User: A phenylalanine stands out in the largely helical site on TsaB, the dimerization subunit of the tRNA threonylcarbamoyltransferase complex from Buchnera aphidicola. I have this target and an 88-residue minibinder.

Target: MFKKILAIDTSMDGCSVSLLKNNFITNKFKLCKKKHTEIILPMIEKILNTCCIKINELNAIACSKGPGNFTGIRLAICIAQAMALQKKIPLIGVSTFASMAEQAWRKYATKKVLIAFDAKKKGIYWAEYVRNNNGIWEGENTEICLKTEHVNTKINKLSGSWTTVGNGWKKINFKNTKKINLISTEIVLPHAKDIITFTNLLLKKNNSLIFENIVPIY

Starting binder: NEIRDLIRRIAKVFRKIEDDDDDDDDDFEELRRLLIELIRAGKDRKRGKEARKEVKKFAKEVRKEFKDDEQAEKNIKFIERFFKIIFQ

Backbone model:
Amino acid sequence: MFKKILAIDTSMDGCSVSLLKNNFITNKFKLCKKKHTEIILPMIEKILNTCCIKINELNAIACSKGPGNFTGIRLAICIAQAMALQKKIPLIGVSTFASMAEQAWRKYATKKVLIAFDAKKKGIYWAEYVRNNNGIWEGENTEICLKTEHVNTKINKLSGSWTTVGNGWKKINFKNTKKINLISTEIVLPHAKDIITFTNLLLKKNNSLIFENIVPIY
Amino acid sequence: NEIRDLIRRIAKVFRKIEDDDDDDDDDFEELRRLLIELIRAGKDRKRGKEARKEVKKFAKEVRKEFKDDEQAEKNIKFIERFFKIIFQ
């Protein structure tokens, strides 16, 4: 189990940093829109100082790999890769949507999450995430960008209760049925703290050092 | 000096990447490659200290040459802090 993990998320309108030190998670979050470059590095420096941890003491680094803001995703990946390479520690890229599903679990104990992120001209970034009995989110292979009018077709193929996450739901008009019960949430931004829990579960199953070349998702 | 040359090349690529209008994956891949080269060049503590000194020197030059350029100041602040964190 990795005891000192730094997680970074600049994939959307938030700038978020989280640090695990032993069993305690410290978090910093700032709504920054287009100011990620001005905010992320001071936040990393501040959280390390607050927790009295030098960068050499980290055991692993995690970051969101997307989907999300192009510049923000690349920024976080570049920073995380540089730190991981300099300190020769594992690096894990986590889907933004997987971390948002974990946020829904943290807040509402839900295991089935439908994520819709507003992709503007491209339509809707969509994902269907299910939390397994080991606490791992499955659904990265369901991530797709689709036209808004096709979302209800996707929903109609599902059954049971699903929690909705993401800012794209404001564009989706779906009425619950006997087969399909959608439960709305306020969750629209990812937070780095929800990367750390997911990271530890993944690293627990793989004891190899990972200097991963993270492939970003736009 | 290898480190100084890498710092200049990083700064050039970073200027091209500044906003959403410059969304070229090739520029971000070049930035990533240059950062990896720089980290390898500053691998030991002596080379890391040299890298921090070179970025401070470069930052003074940029601030002199591009006085009152808000975007240049933002870029150099990012580069300075990046090096401070990476090459402690």

What supports the comparisons between variants?

Expert: Structures and binding outcomes alike are computed, and none has been checked by experiment. That phenylalanine is the target's Phe70, which the binder meets around the start of helix 2. Binder helix 4 lies along target Leu41 and Glu45. Each variant is built on the best design so far and compared with it.

User: What does I86M do? In binder helix 4, Ile86 touches target Ala82, Met83 and Gln86.

Expert: It brings a predicted gain and is carried forward. Met86 keeps Met83 and Gln86 and trades Ala82 for Ile55, probably because its longer, flexible chain reaches farther.

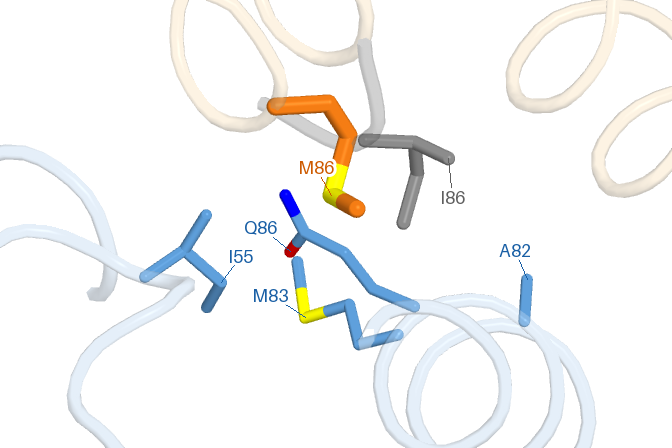
I86M beside target Ile55, Ala82, Met83 and Gln86, with the old side chain gray, the new one orange and target residues blue. These views use one predicted model apiece and draw its polar contacts as dashes; a bond that most other predictions lack is treated as absent in the text.

User: And F28E+L31M+L35P in helix 2? Phe28 rests against target Phe70, Thr71, Arg74 and Leu75, Leu31 meets Cys78, and Leu35 grazes Cys78 and Ala82.

Expert: Predicted binding is greatly reduced. The binder shifts, with Glu28 hydrogen-bonding to target Tyr218, Met31 meeting Arg74, and Pro35 touching Gln81 and Leu85. Losing the ring and putting proline in a helix could both contribute.

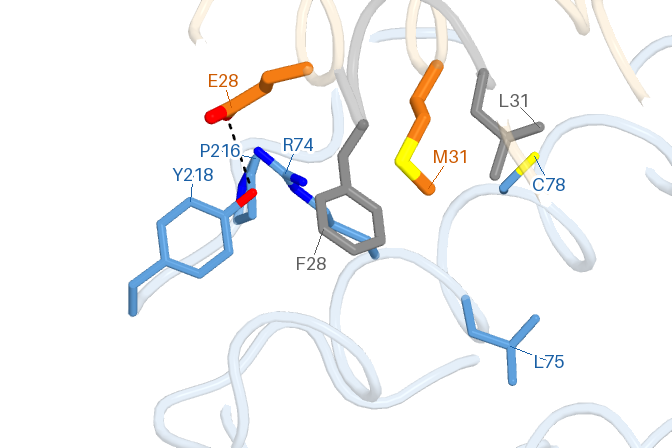
F28E and L31M near target Arg74, Cys78 and Tyr218, with the old binder overlaid on the new pose.

User: What about I17L+E18L+F28N+R32S? In helix 1, Ile17 brushes target Thr71 and Glu18 hydrogen-bonds to Thr37. Phe28 sits by Phe70, and Arg32 touches Gln81.

Expert: This comes out far behind in the prediction. Neither new leucine holds a contact, Asn28 only skims target Thr37 and Thr71, and Ser32 meets Cys78. Both polar and nonpolar contacts disappear, so the cause may be shared.

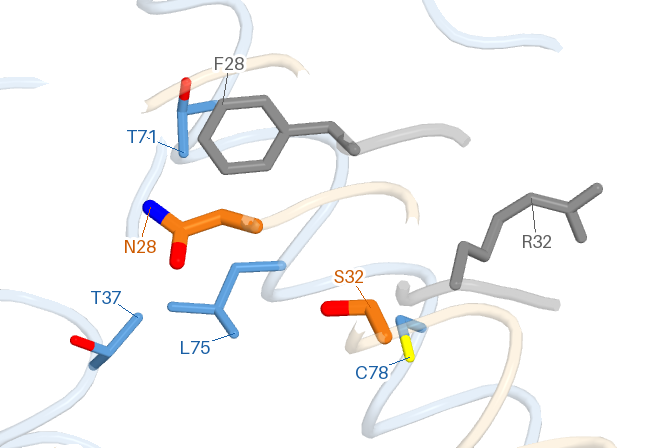
F28N and R32S near target Thr37, Thr71 and Cys78, with the old binder overlaid on the new pose.

User: And F28N alone, replacing the ring that touches target Phe70, Thr71, Arg74 and Leu75?

Expert: Predicted affinity is lower. Asn28 keeps only Arg74, and binder Asp25 loses its hydrogen bond to target Tyr218. A small amide apparently cannot cover this patch as the ring does.

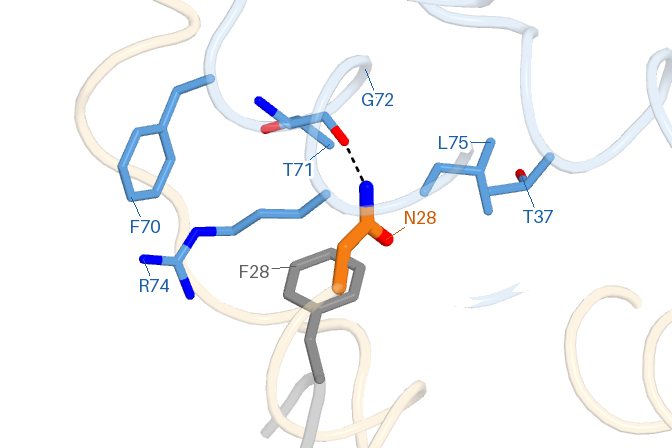
F28N beside target Phe70, Thr71, Arg74 and Leu75.

User: How does I85A fare? Ile85, in helix 4, nestles among target Leu41, Ile44, Glu45 and Ile55.

Expert: It causes a large predicted loss. Ala85 makes just a glancing contact with Ile55, so its methyl group likely leaves this mostly hydrophobic pocket unfilled.

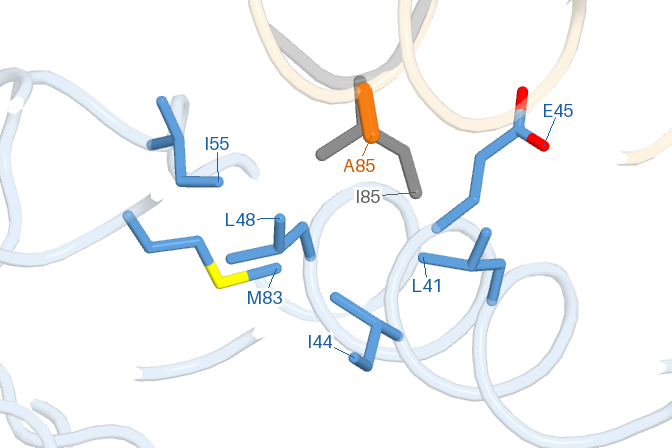
I85A among target Leu41, Ile44, Glu45 and Ile55.

User: What of D23I, in the loop where binder Asp23 touches target Phe70?

Expert: Predicted binding is essentially unchanged, and the mutation is not kept. Ile23 also touches Phe70, suggesting that this contact needs no particular charge.

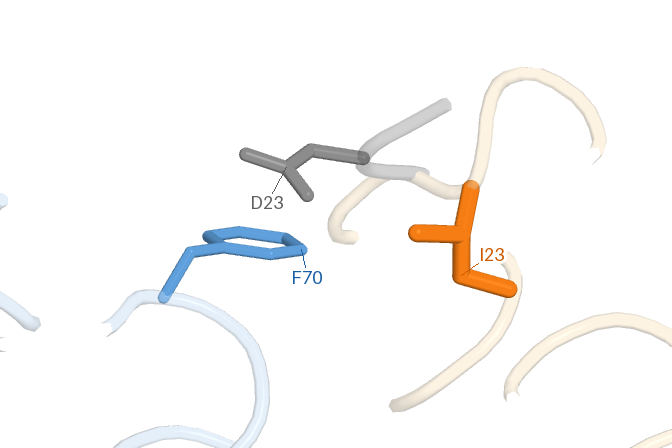
D23I beside target Phe70.

User: Consider F14K+F28V+F78L+I85L. Phe14 touches target Thr37, Phe28 sits by Phe70, Phe78 meets Leu41, Leu75 and Ile79, and Ile85 fills its pocket.

Expert: The variant is expected to be a much weaker binder. In a shifted pose, Lys14 loses contact, Val28 keeps only target Arg74, Leu78 grazes Thr37 and Leu41, and Leu85 retains just Ile44 and Glu45. Removing several rings together probably strips away too much nonpolar surface.

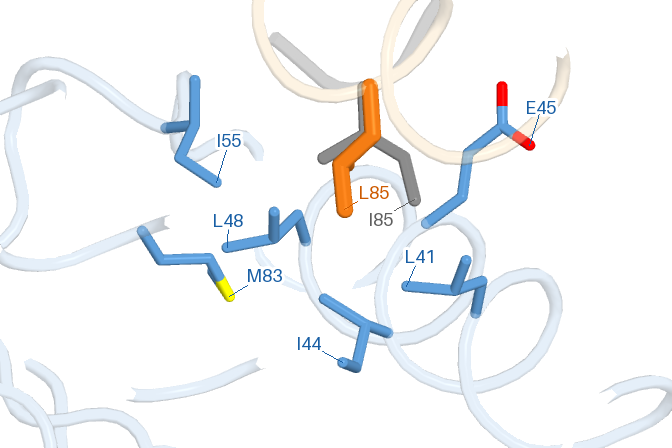
I85L among target Leu41, Ile44, Glu45 and Ile55.

User: What happens with D26E+R32L+R81T? Asp26 has no stable target contact, Arg32 touches Gln81, and Arg81 lies against Leu41 and Pro42 while forming a salt bridge with Glu45.

Expert: Predicted binding is improved, and all three mutations are carried forward. Leu32 meets target Cys78, Gln81 and Ala82, Thr81 keeps the same neighbors without the salt bridge, and Glu26 stays clear. Leucine may suit that largely nonpolar patch, though its contribution is not isolated.

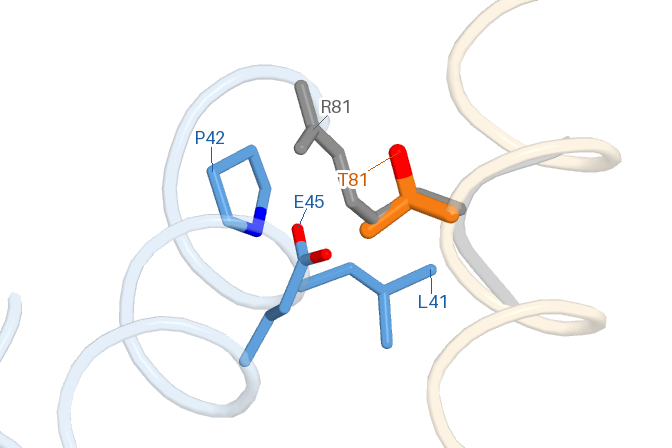
R81T beside target Leu41, Pro42 and Glu45.

User: And L31F+L35I+F78L+I85L? Leu31 touches target Cys78, Leu35 meets Ala82, Phe78 rests on Leu41, and Ile85's pocket now includes Met83.

Expert: Predicted affinity is far lower. The binder moves, Phe31 and Ile35 lose contact, Leu78 meets target Thr37 and Leu41, and Leu85 keeps only Leu41 and Glu45. Every replacement is hydrophobic, which suggests that shape matters too.

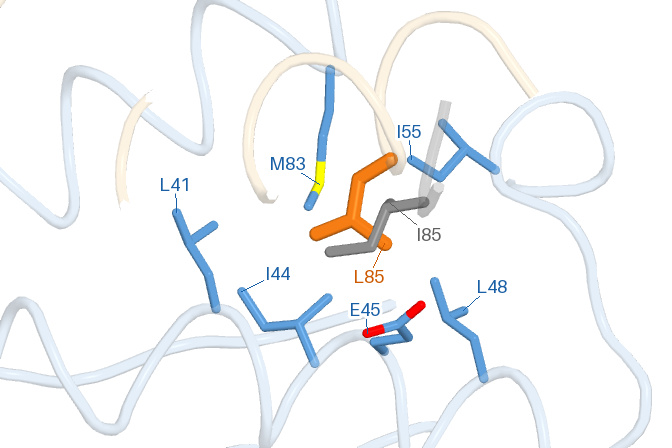
I85L among target Leu41, Ile44, Glu45, Ile55 and Met83.

User: How about D23E+D24N+K74L? Asp23 touches target Phe70, Asp24 brushes it, and Lys74 in helix 4 forms a salt bridge with Glu38.

Expert: The prediction is about level, so nothing is kept. Glu23 and Asn24 meet Phe70 much as before, and Leu74 still touches Glu38. That salt bridge appears dispensable.

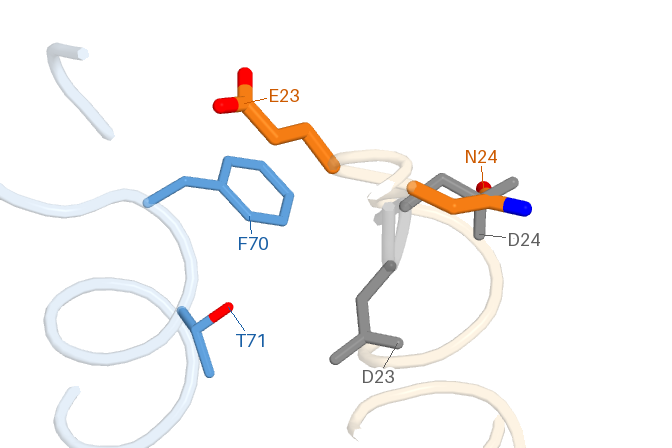
D23E and D24N near target Phe70 and Thr71.

User: What does L32M+K43L+K84L do? Leu32 touches target Cys78, Gln81 and Ala82, Lys43 in helix 2 meets Gln86, and Lys84 in helix 4 pairs with Glu45.

Expert: It comes out behind in the prediction. Met32 loses Ala82, Leu43 only skims Gln86, and Leu84 has no lasting contact. The lost salt bridge or looser fit could be responsible.

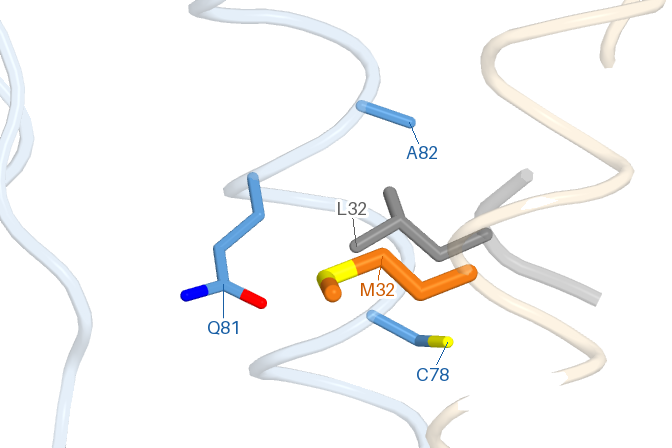
L32M beside target Cys78, Gln81 and Ala82.

User: And D23E+K43E+K74L, where the original residues touch target Phe70, Gln86 and Glu38, respectively?

Expert: Predicted affinity stays about the same, and the variant is set aside. Each contact persists, with Glu43 adding a hydrogen bond to Gln86 and Leu74 giving up the salt bridge. Neutral glutamine can presumably accommodate either charge.

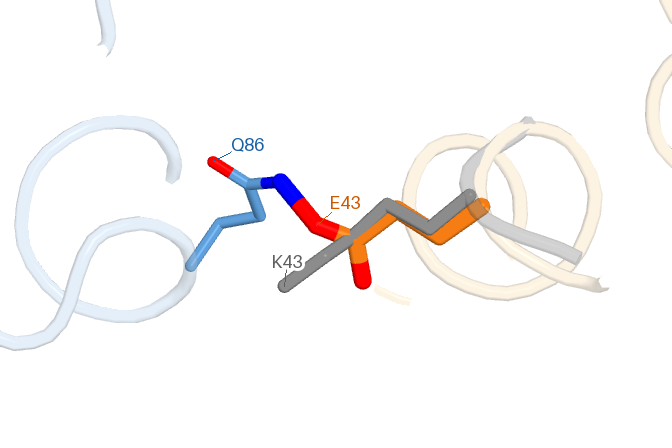
K43E beside target Gln86.

User: What about D23E+F28L+L31K? Asp23 and Phe28 both touch target Phe70, and Leu31 meets Cys78.

Expert: There is a large predicted loss. The pose changes, Leu28 holds only target Thr71, and Glu23 and Lys31 lose contact. Since D23E appears in neutral variants, the missing ring and the new charge near Cys78 are likelier causes.

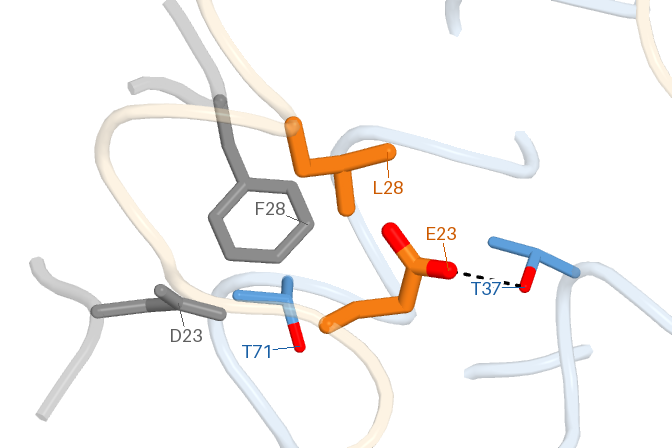
F28L and D23E near target Thr37 and Thr71, with the old binder overlaid on the new pose.

User: Does Q88N matter? Gln88, at the binder's tip, grazes target Lys54.

Expert: It makes no clear difference to predicted binding and is not kept. Asn88 lightly touches target Asn49 and Lys54, so it probably contributes little.

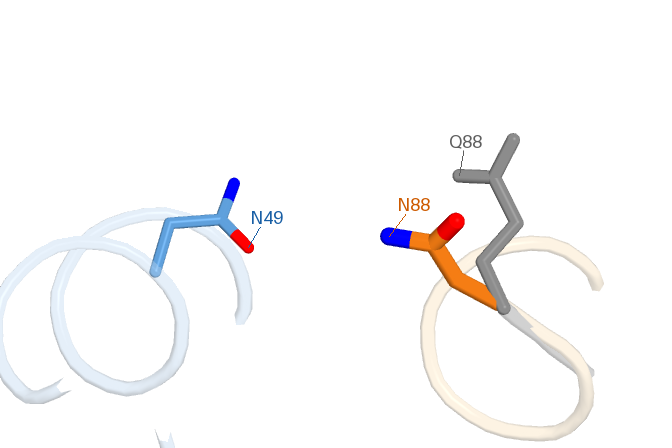
Q88N near target Asn49.

User: And F14Y+D23L+K43T+F78L? The original residues touch target Thr37, Phe70, Gln86 and Leu41, respectively.

Expert: This is expected to be a weaker binder. Tyr14, Leu23 and Thr43 make only faint contacts, while Leu78 meets target Thr37, Glu38 and Leu41. Each variant containing F78L falls behind, hinting that the ring matters, though none isolates it.

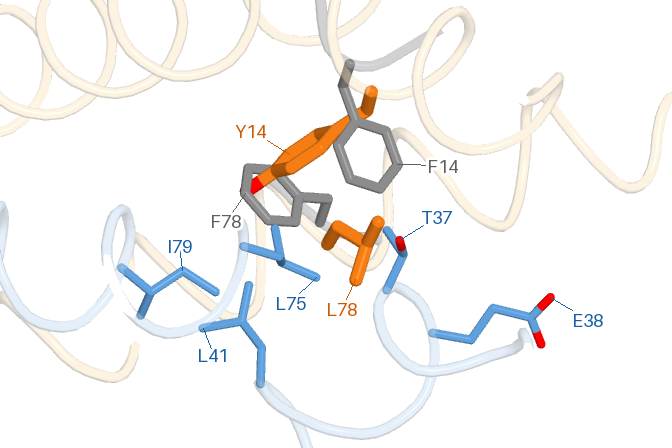
F78L and F14Y near target Thr37, Glu38 and Leu41.

User: How does D23I+F28V+I85F+M86L fare? Asp23 and Phe28 meet target Phe70, Ile85 fills its pocket, and Met86 touches Ile55, Met83 and Gln86.

Expert: Predicted binding is sharply reduced. The binder cannot be placed reliably, so its contacts offer no explanation. Altering both the Phe70 patch and the pocket may simply be too disruptive.

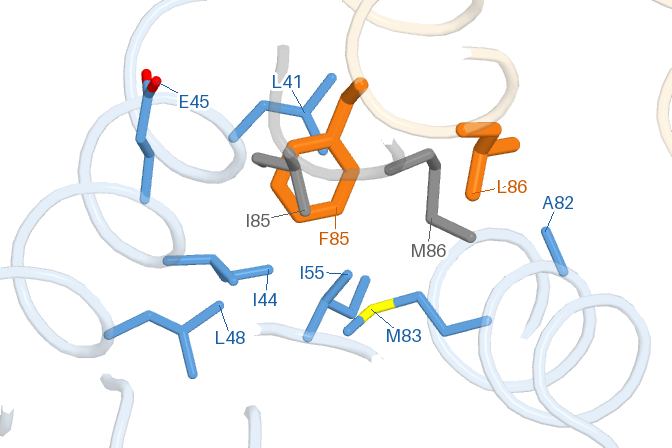
I85F and M86L near target Leu41, Ile44, Ile55 and Met83.

User: What of D23E+I36L+N75D+K84R? Asp23 touches target Phe70, Ile36 in helix 2 meets Leu85, Asn75 has no stable contact, and Lys84 pairs with Glu45.

Expert: The variant comes out ahead in the prediction, and all four mutations are carried forward. Leu36 reaches target Ala82 as well as Leu85, Arg84 keeps the salt bridge, Glu23 stays on Phe70, and Asp75 remains clear. Leucine's extra contact may help, but no mutation can take sole credit.

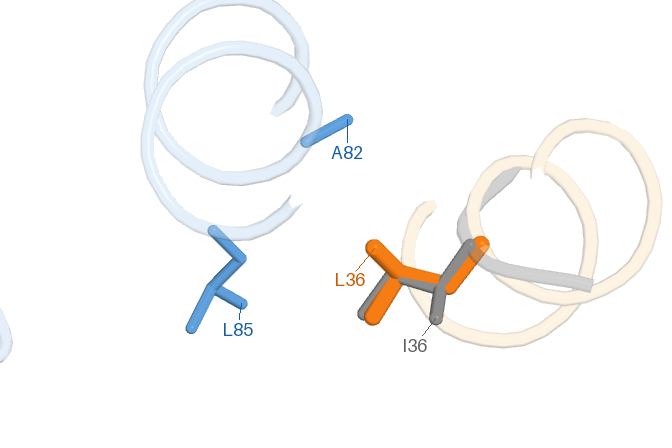
I36L beside target Ala82 and Leu85.

User: And L32F? Leu32 now touches target Gln81 and Ala82.

Expert: Predicted affinity is lower. Phe32 touches the same residues, so the contacts do not explain the drop. The rigid ring may fit less comfortably.

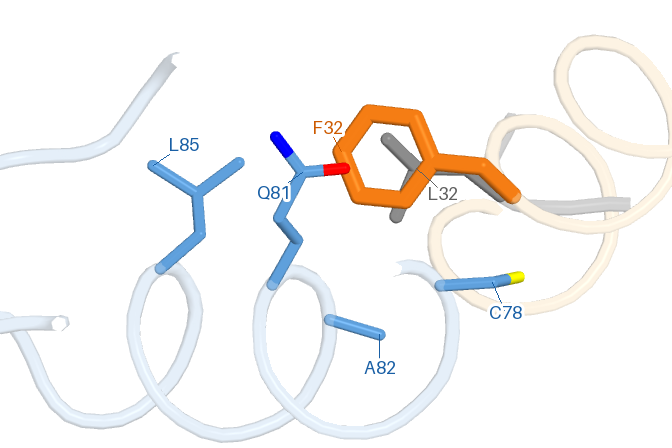
L32F near target Cys78, Gln81, Ala82 and Leu85.

User: Which design is best overall?

Expert: It carries D23E+D26E+R32L+I36L+N75D+R81T+K84R+I86M. Its modelled interface is confident, and it is expected to bind much more strongly than the starting design.

Final binder: NEIRDLIRRIAKVFRKIEDDDDEDDEDFEELLRLLLELIRAGKDRKRGKEARKEVKKFAKEVRKEFKDDEQAEKDIKFIETFFRIMFQ

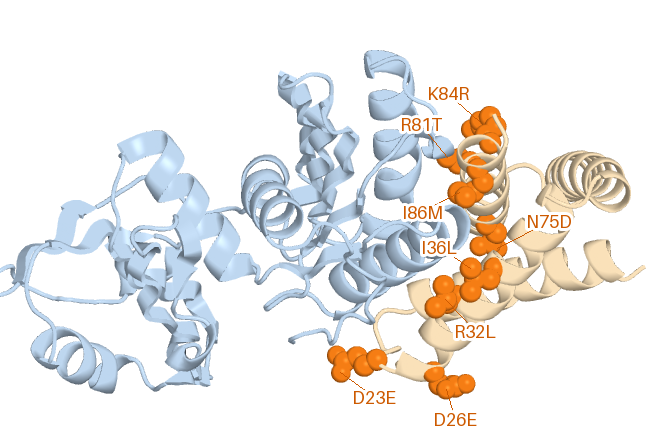
The final complex, with the target pale blue, the binder pale orange and side chains that differ from the start as orange spheres.

User: What does this target want from a binder?

Expert: The predictions favor well-fitted hydrophobic side chains on binder helices 2 and 4. The clearest cases are Phe28 against target Phe70, Thr71, Arg74 and Leu75, and Ile85 in the pocket lined by target Leu41, Ile44 and Ile55. At binder position 86, methionine is preferred to isoleucine, and at 32, leucine to phenylalanine.

Combined mutations give weaker support for binder Phe78 over target Leu41, and for leucines at binder positions 31, 35 and 36 along target Cys78, Ala82 and Leu85. The final design also pairs binder Asp25 and Glu29 with target Arg74, and binder Arg84 with target Glu45. Binder positions 23, 74 and 88 appear tolerant.

The predictions argue against shrinking binder residue 28 or 85 and, less directly, against charge at 31 or proline within helix 2. They also caution against treating hydrophobic side chains as interchangeable.